Side-chain changes in a minibinder against an MPN domain-containing protein

The target is an MPN domain-containing protein from Pseudomonadota. Its site combines a helical surface, bearing both nonpolar and positively charged side chains, with neighboring loops. The binder has 63 residues and meets this site with two helices and the loop between them. All structures and effects on binding are computed, and none has been measured.

Target sequence: MAGQDVFSAEVLGAIYRHAAETYPEECCGFVFADARVHRGENIQNQLNERSPEVYRRSAANGYTFAVADTLLLNRSLRGDNPVRVIYHSHPDVGAYFSREDEDKALFMGQPIHPVTYLVVDVRAGEAMGAKLFEWNGEGFVCSREFPGNP

Starting binder sequence: MSKIEALKKLIKEIDEELDDLEDNYYSGKHPLSESDMIKLIILSILRQEAINELKKEEEEEEQ

This is the structural model for those sequences.
Amino acid sequence: MAGQDVFSAEVLGAIYRHAAETYPEECCGFVFADARVHRGENIQNQLNERSPEVYRRSAANGYTFAVADTLLLNRSLRGDNPVRVIYHSHPDVGAYFSREDEDKALFMGQPIHPVTYLVVDVRAGEAMGAKLFEWNGEGFVCSREFPGNP
Amino acid sequence: MSKIEALKKLIKEIDEELDDLEDNYYSGKHPLSESDMIKLIILSILRQEAINELKKEEEEEEQ
């Protein structure tokens, strides 16, 4: 990590509230360099409903940012307040970086964005903790762990 | 044209393409197709590589 740390108790609390409010579905969002938390819109259910043969997962076990969120993310990377962290939650399955999560983060084996990924473990409507995943040149590895109640 | 000038020009051209994608989306003229979303991904990656190379070149010139 480049030495800038956005993970205050306030930031983690905002992320955890988003995850808990969205349970039993996956939430998604991002954190800017100035530590503002942006709640993204997970459109996985709309995609699944429109094209179930292509988008087989619902928001219960997958996420996709709305186009406006994706554009905001890309715009931020061109400015003075870039997104540093993309987060999402895993209802009832734990904070791990799945093959699906890697597929979303990579294009032809290359990270799409110069960001880290935070995965929140949510169980029974309560955030139990989170793990941060970073690209090490060959894969995403867990670099930090956070407790449930910051 | 110096390498630094060439990299800055490339980044500017990438940014213009990204601006066009945004303008098309928000103007309602064209919804973003699957190929537009792939283009967005490719431009993001190319932009980051150009930025990384530009930083390396600027650091070498400061020596």

The binder's first helix faces target Val67, Ala68, Leu71, Arg75 and Arg78, while its second reaches target Thr70, Asn74, Arg78 and the loop residues Phe107, Ile112 and Pro114. Each candidate is made by changing the best design so far, initially the starting binder, and is compared with it.

The first candidate changes glutamate 22 to aspartate and methionine 37 to glutamine. Glu22 lies against target Leu71 and forms salt bridges with Arg75 and Arg78, and Met37 rests on target Thr70. The pair is computed to be strongly unfavorable. Asp22 keeps the bridges but loses Leu71, and Gln37 only grazes target Val67. Binder Asp15 also lets go of Arg78, and binder Asp19 of Arg75, so charge alone seems insufficient to preserve this network.

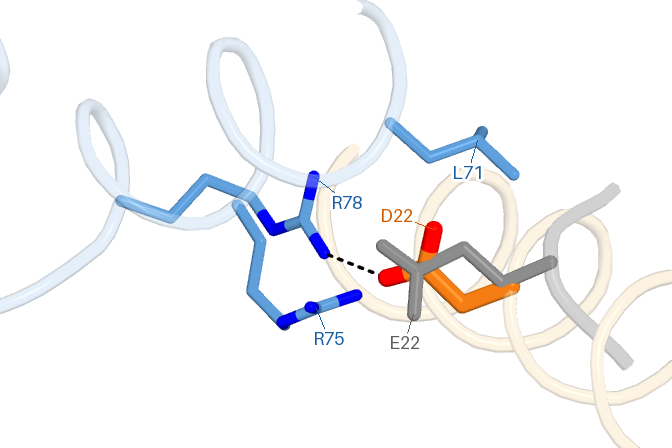
Glutamate 22 to aspartate, with the old side chain in gray, the new in orange, and target Leu71, Arg75 and Arg78 in blue. Throughout, dashed lines are the polar contacts of just the one model drawn; only those that persist from model to model count as bonds in the text.

Next come aspartate 19 to glutamate, aspartate 36 to glutamine and methionine 37 to glutamine. Asp19 bridges target Arg75 and Arg78, Asp36 has no lasting contact, and Met37 touches target Thr70. By the model, this candidate is far less likely to bind. Its placement on the target is too uncertain to assign contacts or a cause.

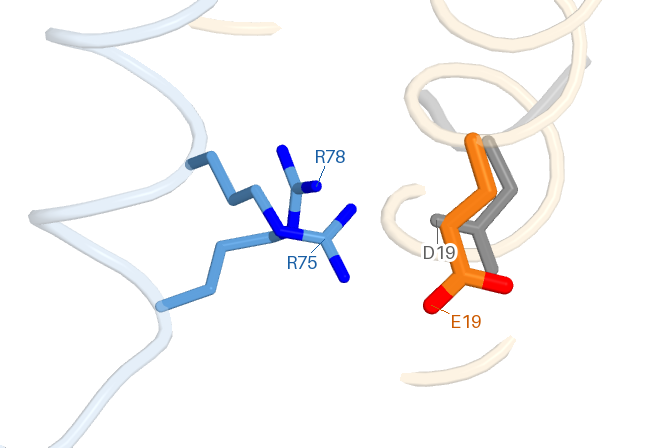
Aspartate 19 to glutamate, beside target Arg75 and Arg78.

Aspartate 19 to asparagine, at the same two arginines, is combined with tyrosine 26 to histidine, where the ring meets target Leu71. The result is computed to be highly unfavorable, and no reliable binding arrangement emerges. Losing a negative charge and some nonpolar surface could both contribute.

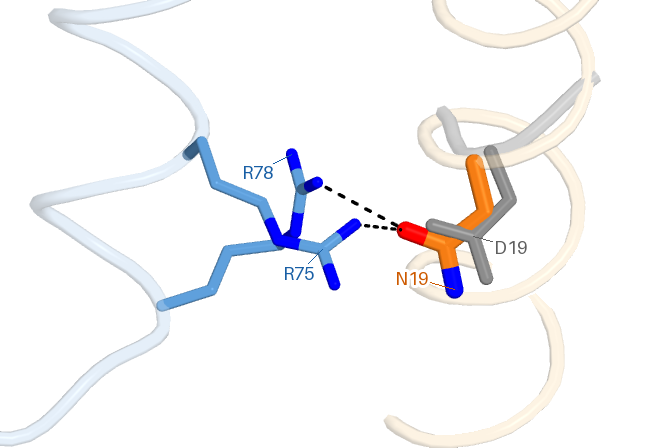
Aspartate 19 to asparagine, with target Arg75 and Arg78.

Another candidate changes leucine 18 to methionine, glutamate 22 to leucine and glutamine 48 to methionine. Leu18 lies along target Arg78, Glu22 meets Leu71 and both arginines, and Gln48 touches target Pro114. Binding becomes much less likely, by the model, and the position of the binder is unresolved. Leucine cannot replace the salt bridges of Glu22, which may be part of the cost.

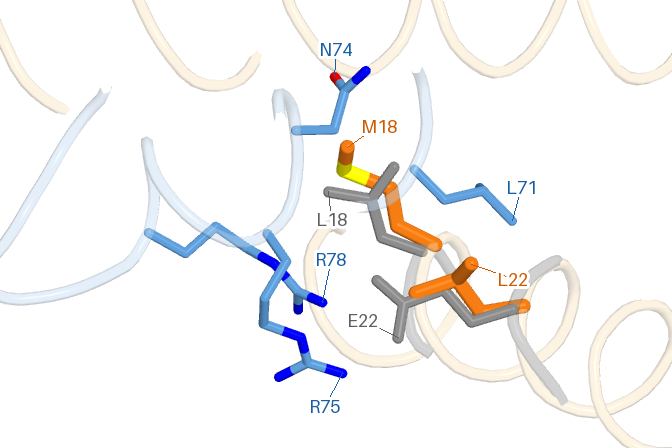
Glutamate 22 to leucine and leucine 18 to methionine, overlaid on the earlier pose near target Leu71, Asn74, Arg75 and Arg78.

Aspartate 19 to asparagine and glutamate 22 to valine alter two partners of the target arginines, and isoleucine 42 to proline alters a contact with target Phe107. Together they are computed to be very unfavorable. The model finds no dependable fit, plausibly because two charges disappear and proline disrupts helical hydrogen bonding.

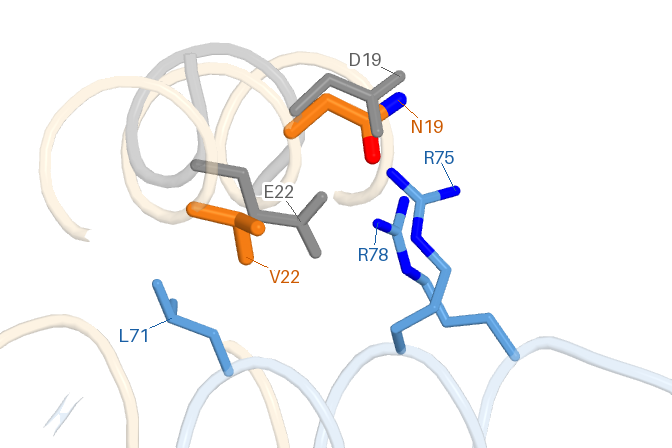
Glutamate 22 to valine and aspartate 19 to asparagine, superposed on the earlier pose with target Leu71, Arg75 and Arg78.

Glutamate 22 to aspartate, at target Leu71 and the arginines, is now paired with serine 33 to threonine, a loop position without a persistent contact. This candidate is less likely to bind, by the model. Thr33 stays clear of the target, Asp22 again misses Leu71, and binder Asp15 and Asp19 lose the same interactions as in the first candidate. The repetition suggests that the shorter acid is responsible.

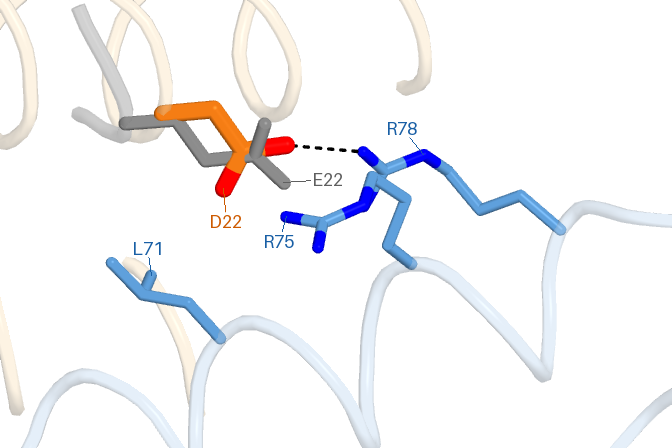
Glutamate 22 to aspartate, shown with target Leu71, Arg75 and Arg78.

In the second helix, serine 44 to asparagine accompanies arginine 47 to glutamate. Ser44 hydrogen-bonds to target Asn74, and Arg47 lies against target Arg78. The computed effect is strongly unfavorable. An acid near Arg78 might seem complementary, but the complex is too uncertain to show what either new side chain does.

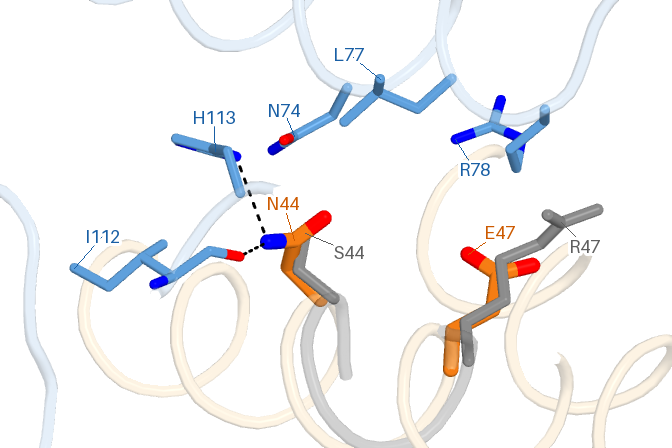
Serine 44 to asparagine and arginine 47 to glutamate, among target Asn74, Leu77, Arg78, Ile112 and His113.

The next changes are tyrosine 25 to phenylalanine, tyrosine 26 to valine and leucine 40 to threonine. Tyr25 covers target Val67, Ala68 and Leu71, Tyr26 adjoins Leu71, and Leu40 touches target Asn74. The model rates this candidate far less likely to bind and cannot place it reliably. Valine and threonine offer less surface and suit helices less well, which may matter.

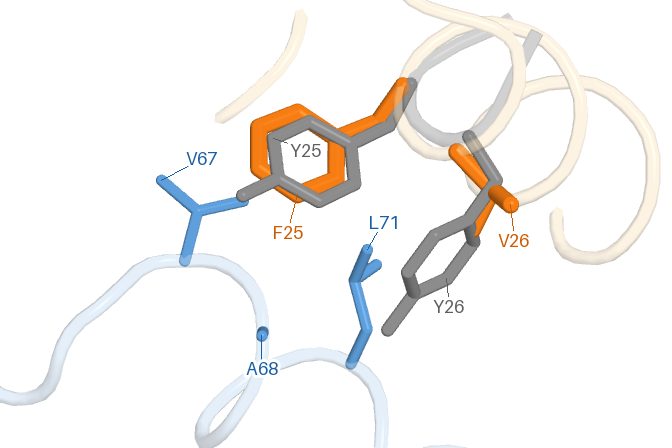
Tyrosine 25 to phenylalanine and tyrosine 26 to valine, laid over the earlier pose at target Val67, Ala68 and Leu71.

Leucine 32 to glutamate and leucine 40 to glutamine replace side chains that contact target Val67 and Asn74, respectively. This combination is computed to be highly unfavorable, with no well-defined complex. Burying polar groups in place of leucines probably costs water interactions that the site does not repay.

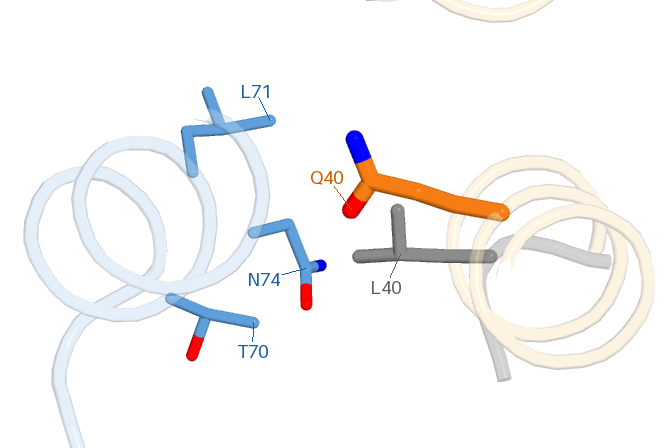
Leucine 40 to glutamine, near target Thr70, Leu71 and Asn74.

Tyrosine 25 to methionine is tried with isoleucine 41 to alanine. Tyr25 spans target Val67, Ala68 and Leu71, while Ile41 sits against target Phe107 and Ile112. The candidate is much less likely to bind, by the model, and its orientation is uncertain. Trimming side chains at both nonpolar patches may leave too little buried surface.

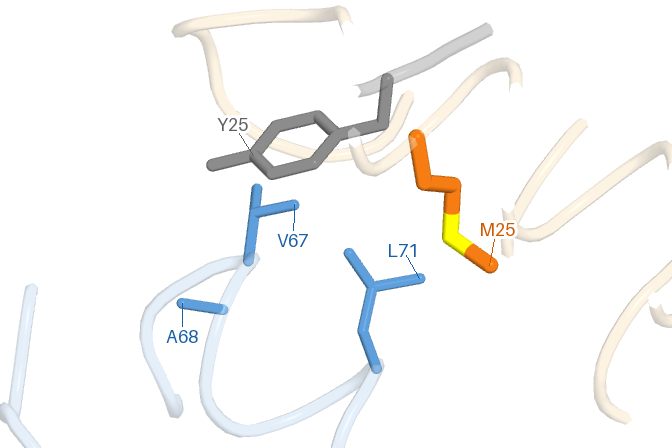
Tyrosine 25 to methionine, facing target Val67, Ala68 and Leu71.

Leucine 18 to glutamine and leucine 32 to valine change the residues lying against target Arg78 and Val67, respectively. The pair is computed to be favorable and is carried forward in the best design so far. Gln18 touches target Asn74 and Arg78 and hydrogen-bonds to the arginine, while Val32 retains Val67. Binder Met37 gains Val67, binder Ser44 trades Asn74 for hydrogen bonds to target His113 and the Ile112 backbone, and binder Asp15 loses its backbone hydrogen bond to Arg78. An amide plausibly suits the arginine better than leucine does, although neither change is tested alone.

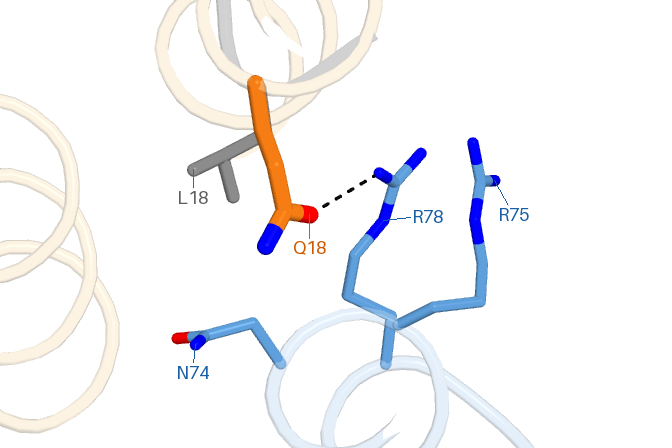
Leucine 18 to glutamine, with target Asn74, Arg75 and Arg78.

On this new background, serine 44 to alanine is joined by glutamine 48 to asparagine. Ser44 bonds to target Ile112 and His113, and Gln48 rests on Pro114. By the model, binding is less likely. Asn48 keeps Pro114, but Ala44 only skims the target, and binder Gln18 fits less closely against Asn74 and Arg78. The missing hydroxyl may matter in this arrangement.

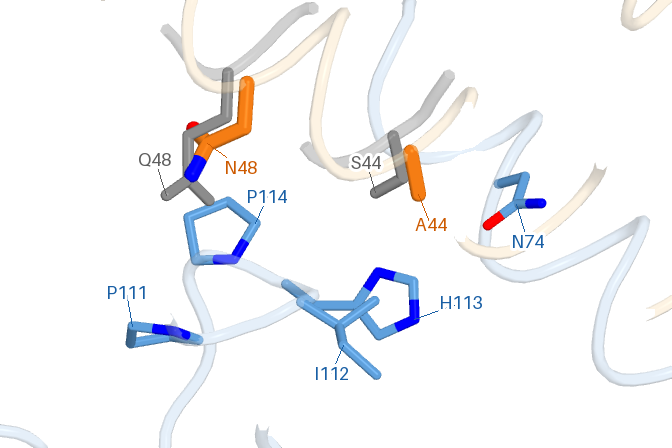
Serine 44 to alanine and glutamine 48 to asparagine, beside target Asn74 and Pro111 through Pro114.

Leucine 21 to valine alters a marginal contact with target Leu71, and isoleucine 41 to phenylalanine alters the residue against target Phe107 and Ile112. These changes are computed to be unfavorable. Val21 remains marginal and Phe41 holds only Ile112. Binder Ile42 also loses Phe107, and binder Gln18 loosens, suggesting that the ring fits this patch poorly.

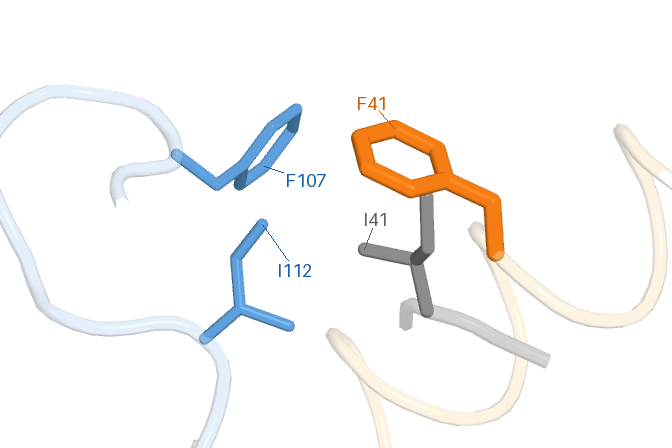
Isoleucine 41 to phenylalanine, next to target Phe107 and Ile112.

The following candidate changes lysine 8 to glutamine, isoleucine 45 to alanine and glutamine 48 to asparagine. Lys8 makes no regular contact, Ile45 meets target Phe107 and Ile112, and Gln48 meets Pro114. It is more likely to bind, by the model, and becomes the best design so far. Gln8 stays off the target and Ala45 keeps both partners, while Asn48 hydrogen-bonds to the backbone of target Pro111 and nestles against Ile112, His113 and Pro114.

Elsewhere, binder Ser44 bonds to Asn74 again, Asp15 regains its backbone bond to Arg78, and Leu40 takes over Thr70 from Met37, though Gln18 fits less closely. Smaller side chains may let the helix approach the target loop. Asn48 made no such hydrogen bond alongside Ala44 and Ile45, so its role seems to depend on its neighbors.

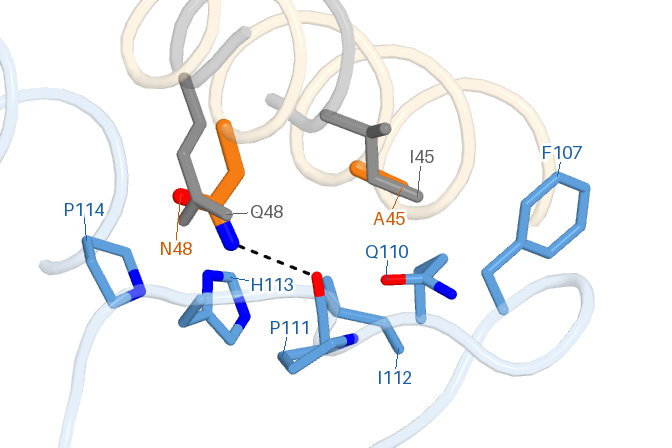
Glutamine 48 to asparagine and isoleucine 45 to alanine, with target Phe107 and Gln110 through Pro114.

Tyrosine 26 to phenylalanine and serine 44 to alanine each remove a hydroxyl. Tyr26 now only brushes target Ala68 and Leu71, and Ser44 bonds to Asn74. The computed effect is roughly neutral, and the changes are not kept. Phe26 and Ala44 both touch the target lightly, so the hydroxyls appear dispensable on this background.

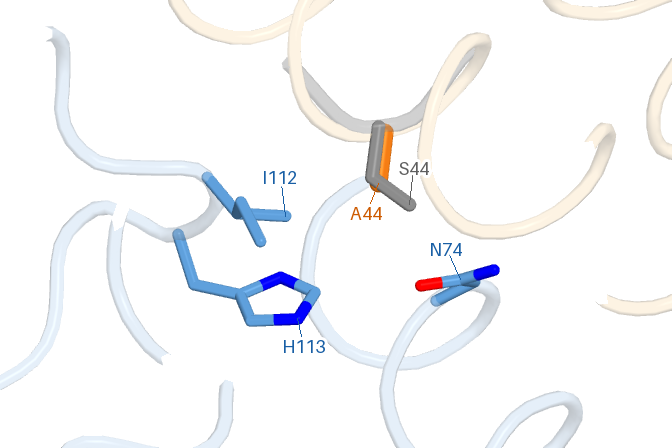
Serine 44 to alanine, near target Asn74, Ile112 and His113.

Tyrosine 26 to phenylalanine, at the edge of target Ala68 and Leu71, returns with valine 32 to leucine, at target Val67. The model finds this candidate less likely to bind. Both new residues lie against Leu71, Leu32 keeps Val67, and binder Gln18 and Glu22 gain arginine contacts. However, binder Asp15 loses its bonds to Arg78 and Asp19 its bridge to Arg75. Since Phe26 was tolerated with Ala44, the larger Leu32 may be shifting the first helix.

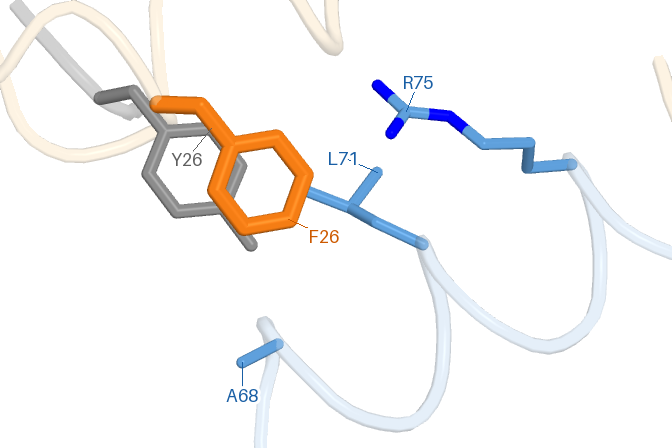
Tyrosine 26 to phenylalanine, with target Ala68, Leu71 and Arg75.

Aspartate 15 to threonine and arginine 47 to lysine both concern target Arg78. Asp15 holds it through a salt bridge and a backbone hydrogen bond, and Arg47 lies against it despite their like charges. The pair is computed to be strongly unfavorable. Both replacements scarcely reach Arg78, and binder Gln18 loses its bond to it, Asp19 its bridge to Arg75, and Glu22 its contact with Leu71. A new bridge from Glu22 to Arg78 and a contact from Met37 to Thr70 apparently cannot compensate.

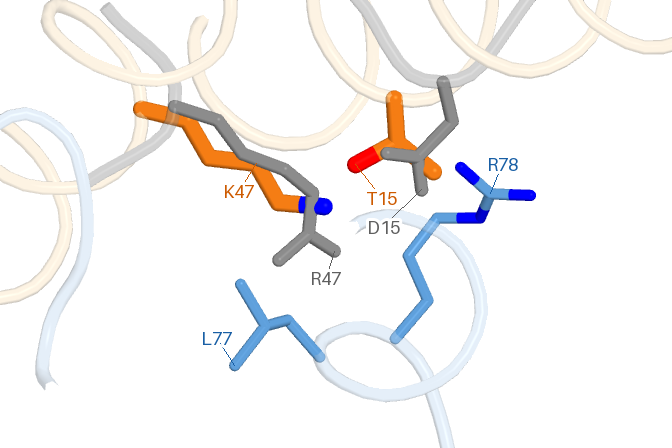
Arginine 47 to lysine and aspartate 15 to threonine, beside target Leu77 and Arg78.

Aspartate 15 to phenylalanine, glutamate 22 to lysine and methionine 37 to histidine are made together. Asp15 engages target Arg78, Glu22 engages Leu71 and Arg75, and Met37 skirts target Arg50, Tyr55 and Val67. Binding is far less likely, by the model, and no trustworthy arrangement is found. Removing two acids and adding a positive charge opposite the arginines is a probable cause.

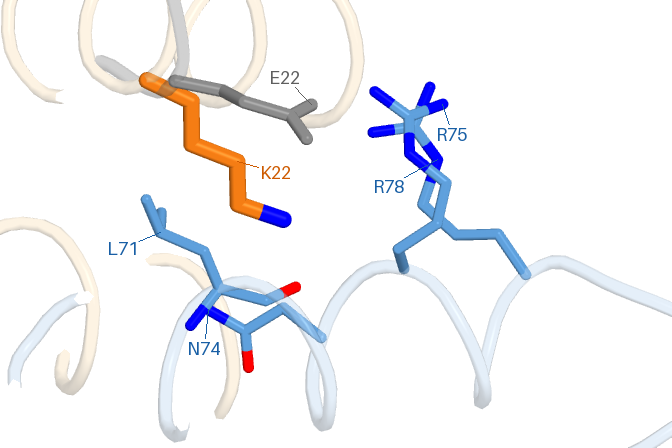
Glutamate 22 to lysine, overlaid on the earlier pose with target Leu71, Asn74, Arg75 and Arg78.

A further candidate changes glutamine 18 to phenylalanine, aspartate 19 to glutamate and glutamate 22 to aspartate. Gln18 hydrogen-bonds to target Arg78, Asp19 bridges both arginines, and Glu22 meets Leu71 and Arg75. The set is computed to be unfavorable. Phe18 contacts Asn74 and Arg78 without a hydrogen bond, Glu19 bridges only Arg78, and Asp22 bridges both arginines but misses Leu71. Binder Tyr26 and Arg47 gain hydrogen bonds, yet Asp15 again loses its bonds to Arg78. With net charge unchanged, the placement of the acids appears to matter.

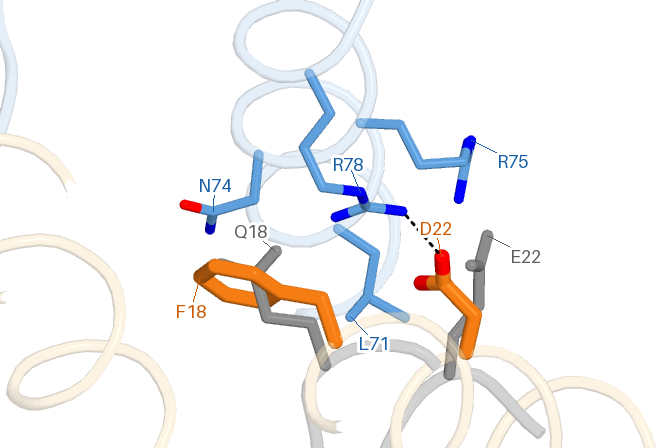
Glutamate 22 to aspartate and glutamine 18 to phenylalanine, with target Leu71, Asn74, Arg75 and Arg78.

The best design overall carries lysine 8 to glutamine, leucine 18 to glutamine, leucine 32 to valine, isoleucine 45 to alanine and glutamine 48 to asparagine. By the model, it is far more likely to bind than the starting design, and its interface is predicted with confidence.

Final binder sequence: MSKIEALQKLIKEIDEEQDDLEDNYYSGKHPVSESDMIKLIILSALRNEAINELKKEEEEEEQ

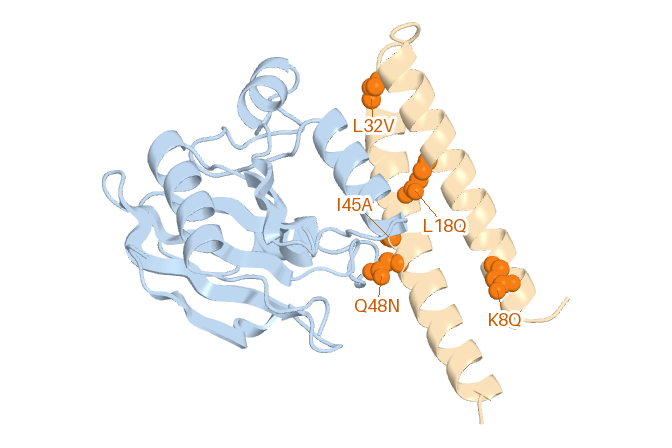
The final complex, with the target in pale blue, the binder in pale orange, and side chains that differ from the start as orange spheres.

Opposite target Arg75 and Arg78, the predictions favor acids of particular lengths, binder Asp15, Asp19 and Glu22, together with the hydrogen-bonding Gln18 and with Arg47 retained. They favor nonpolar cover elsewhere, from binder Tyr25 and a compact Val32 at the target's Val67 patch, Leu40 at Thr70, and Ile41 and Ile42 at the Phe107 patch. Along the target loop from Pro111 to Pro114, the small Ala45 and the short amide of Asn48 fare well together, while the hydroxyls of binder Tyr26 and Ser44 seem optional in the final design.

Because every change comes with others, these preferences are inferences. The predictions disfavor candidates that neutralize or resize the acids, put polar residues at binder positions 32 and 40, shrink or enlarge Ile41, or place proline within the second helix. New contacts are a poor guide by themselves, since every candidate seen to lose the salt bridge between binder Asp15 and target Arg78 is computed to be unfavorable, whatever it gains.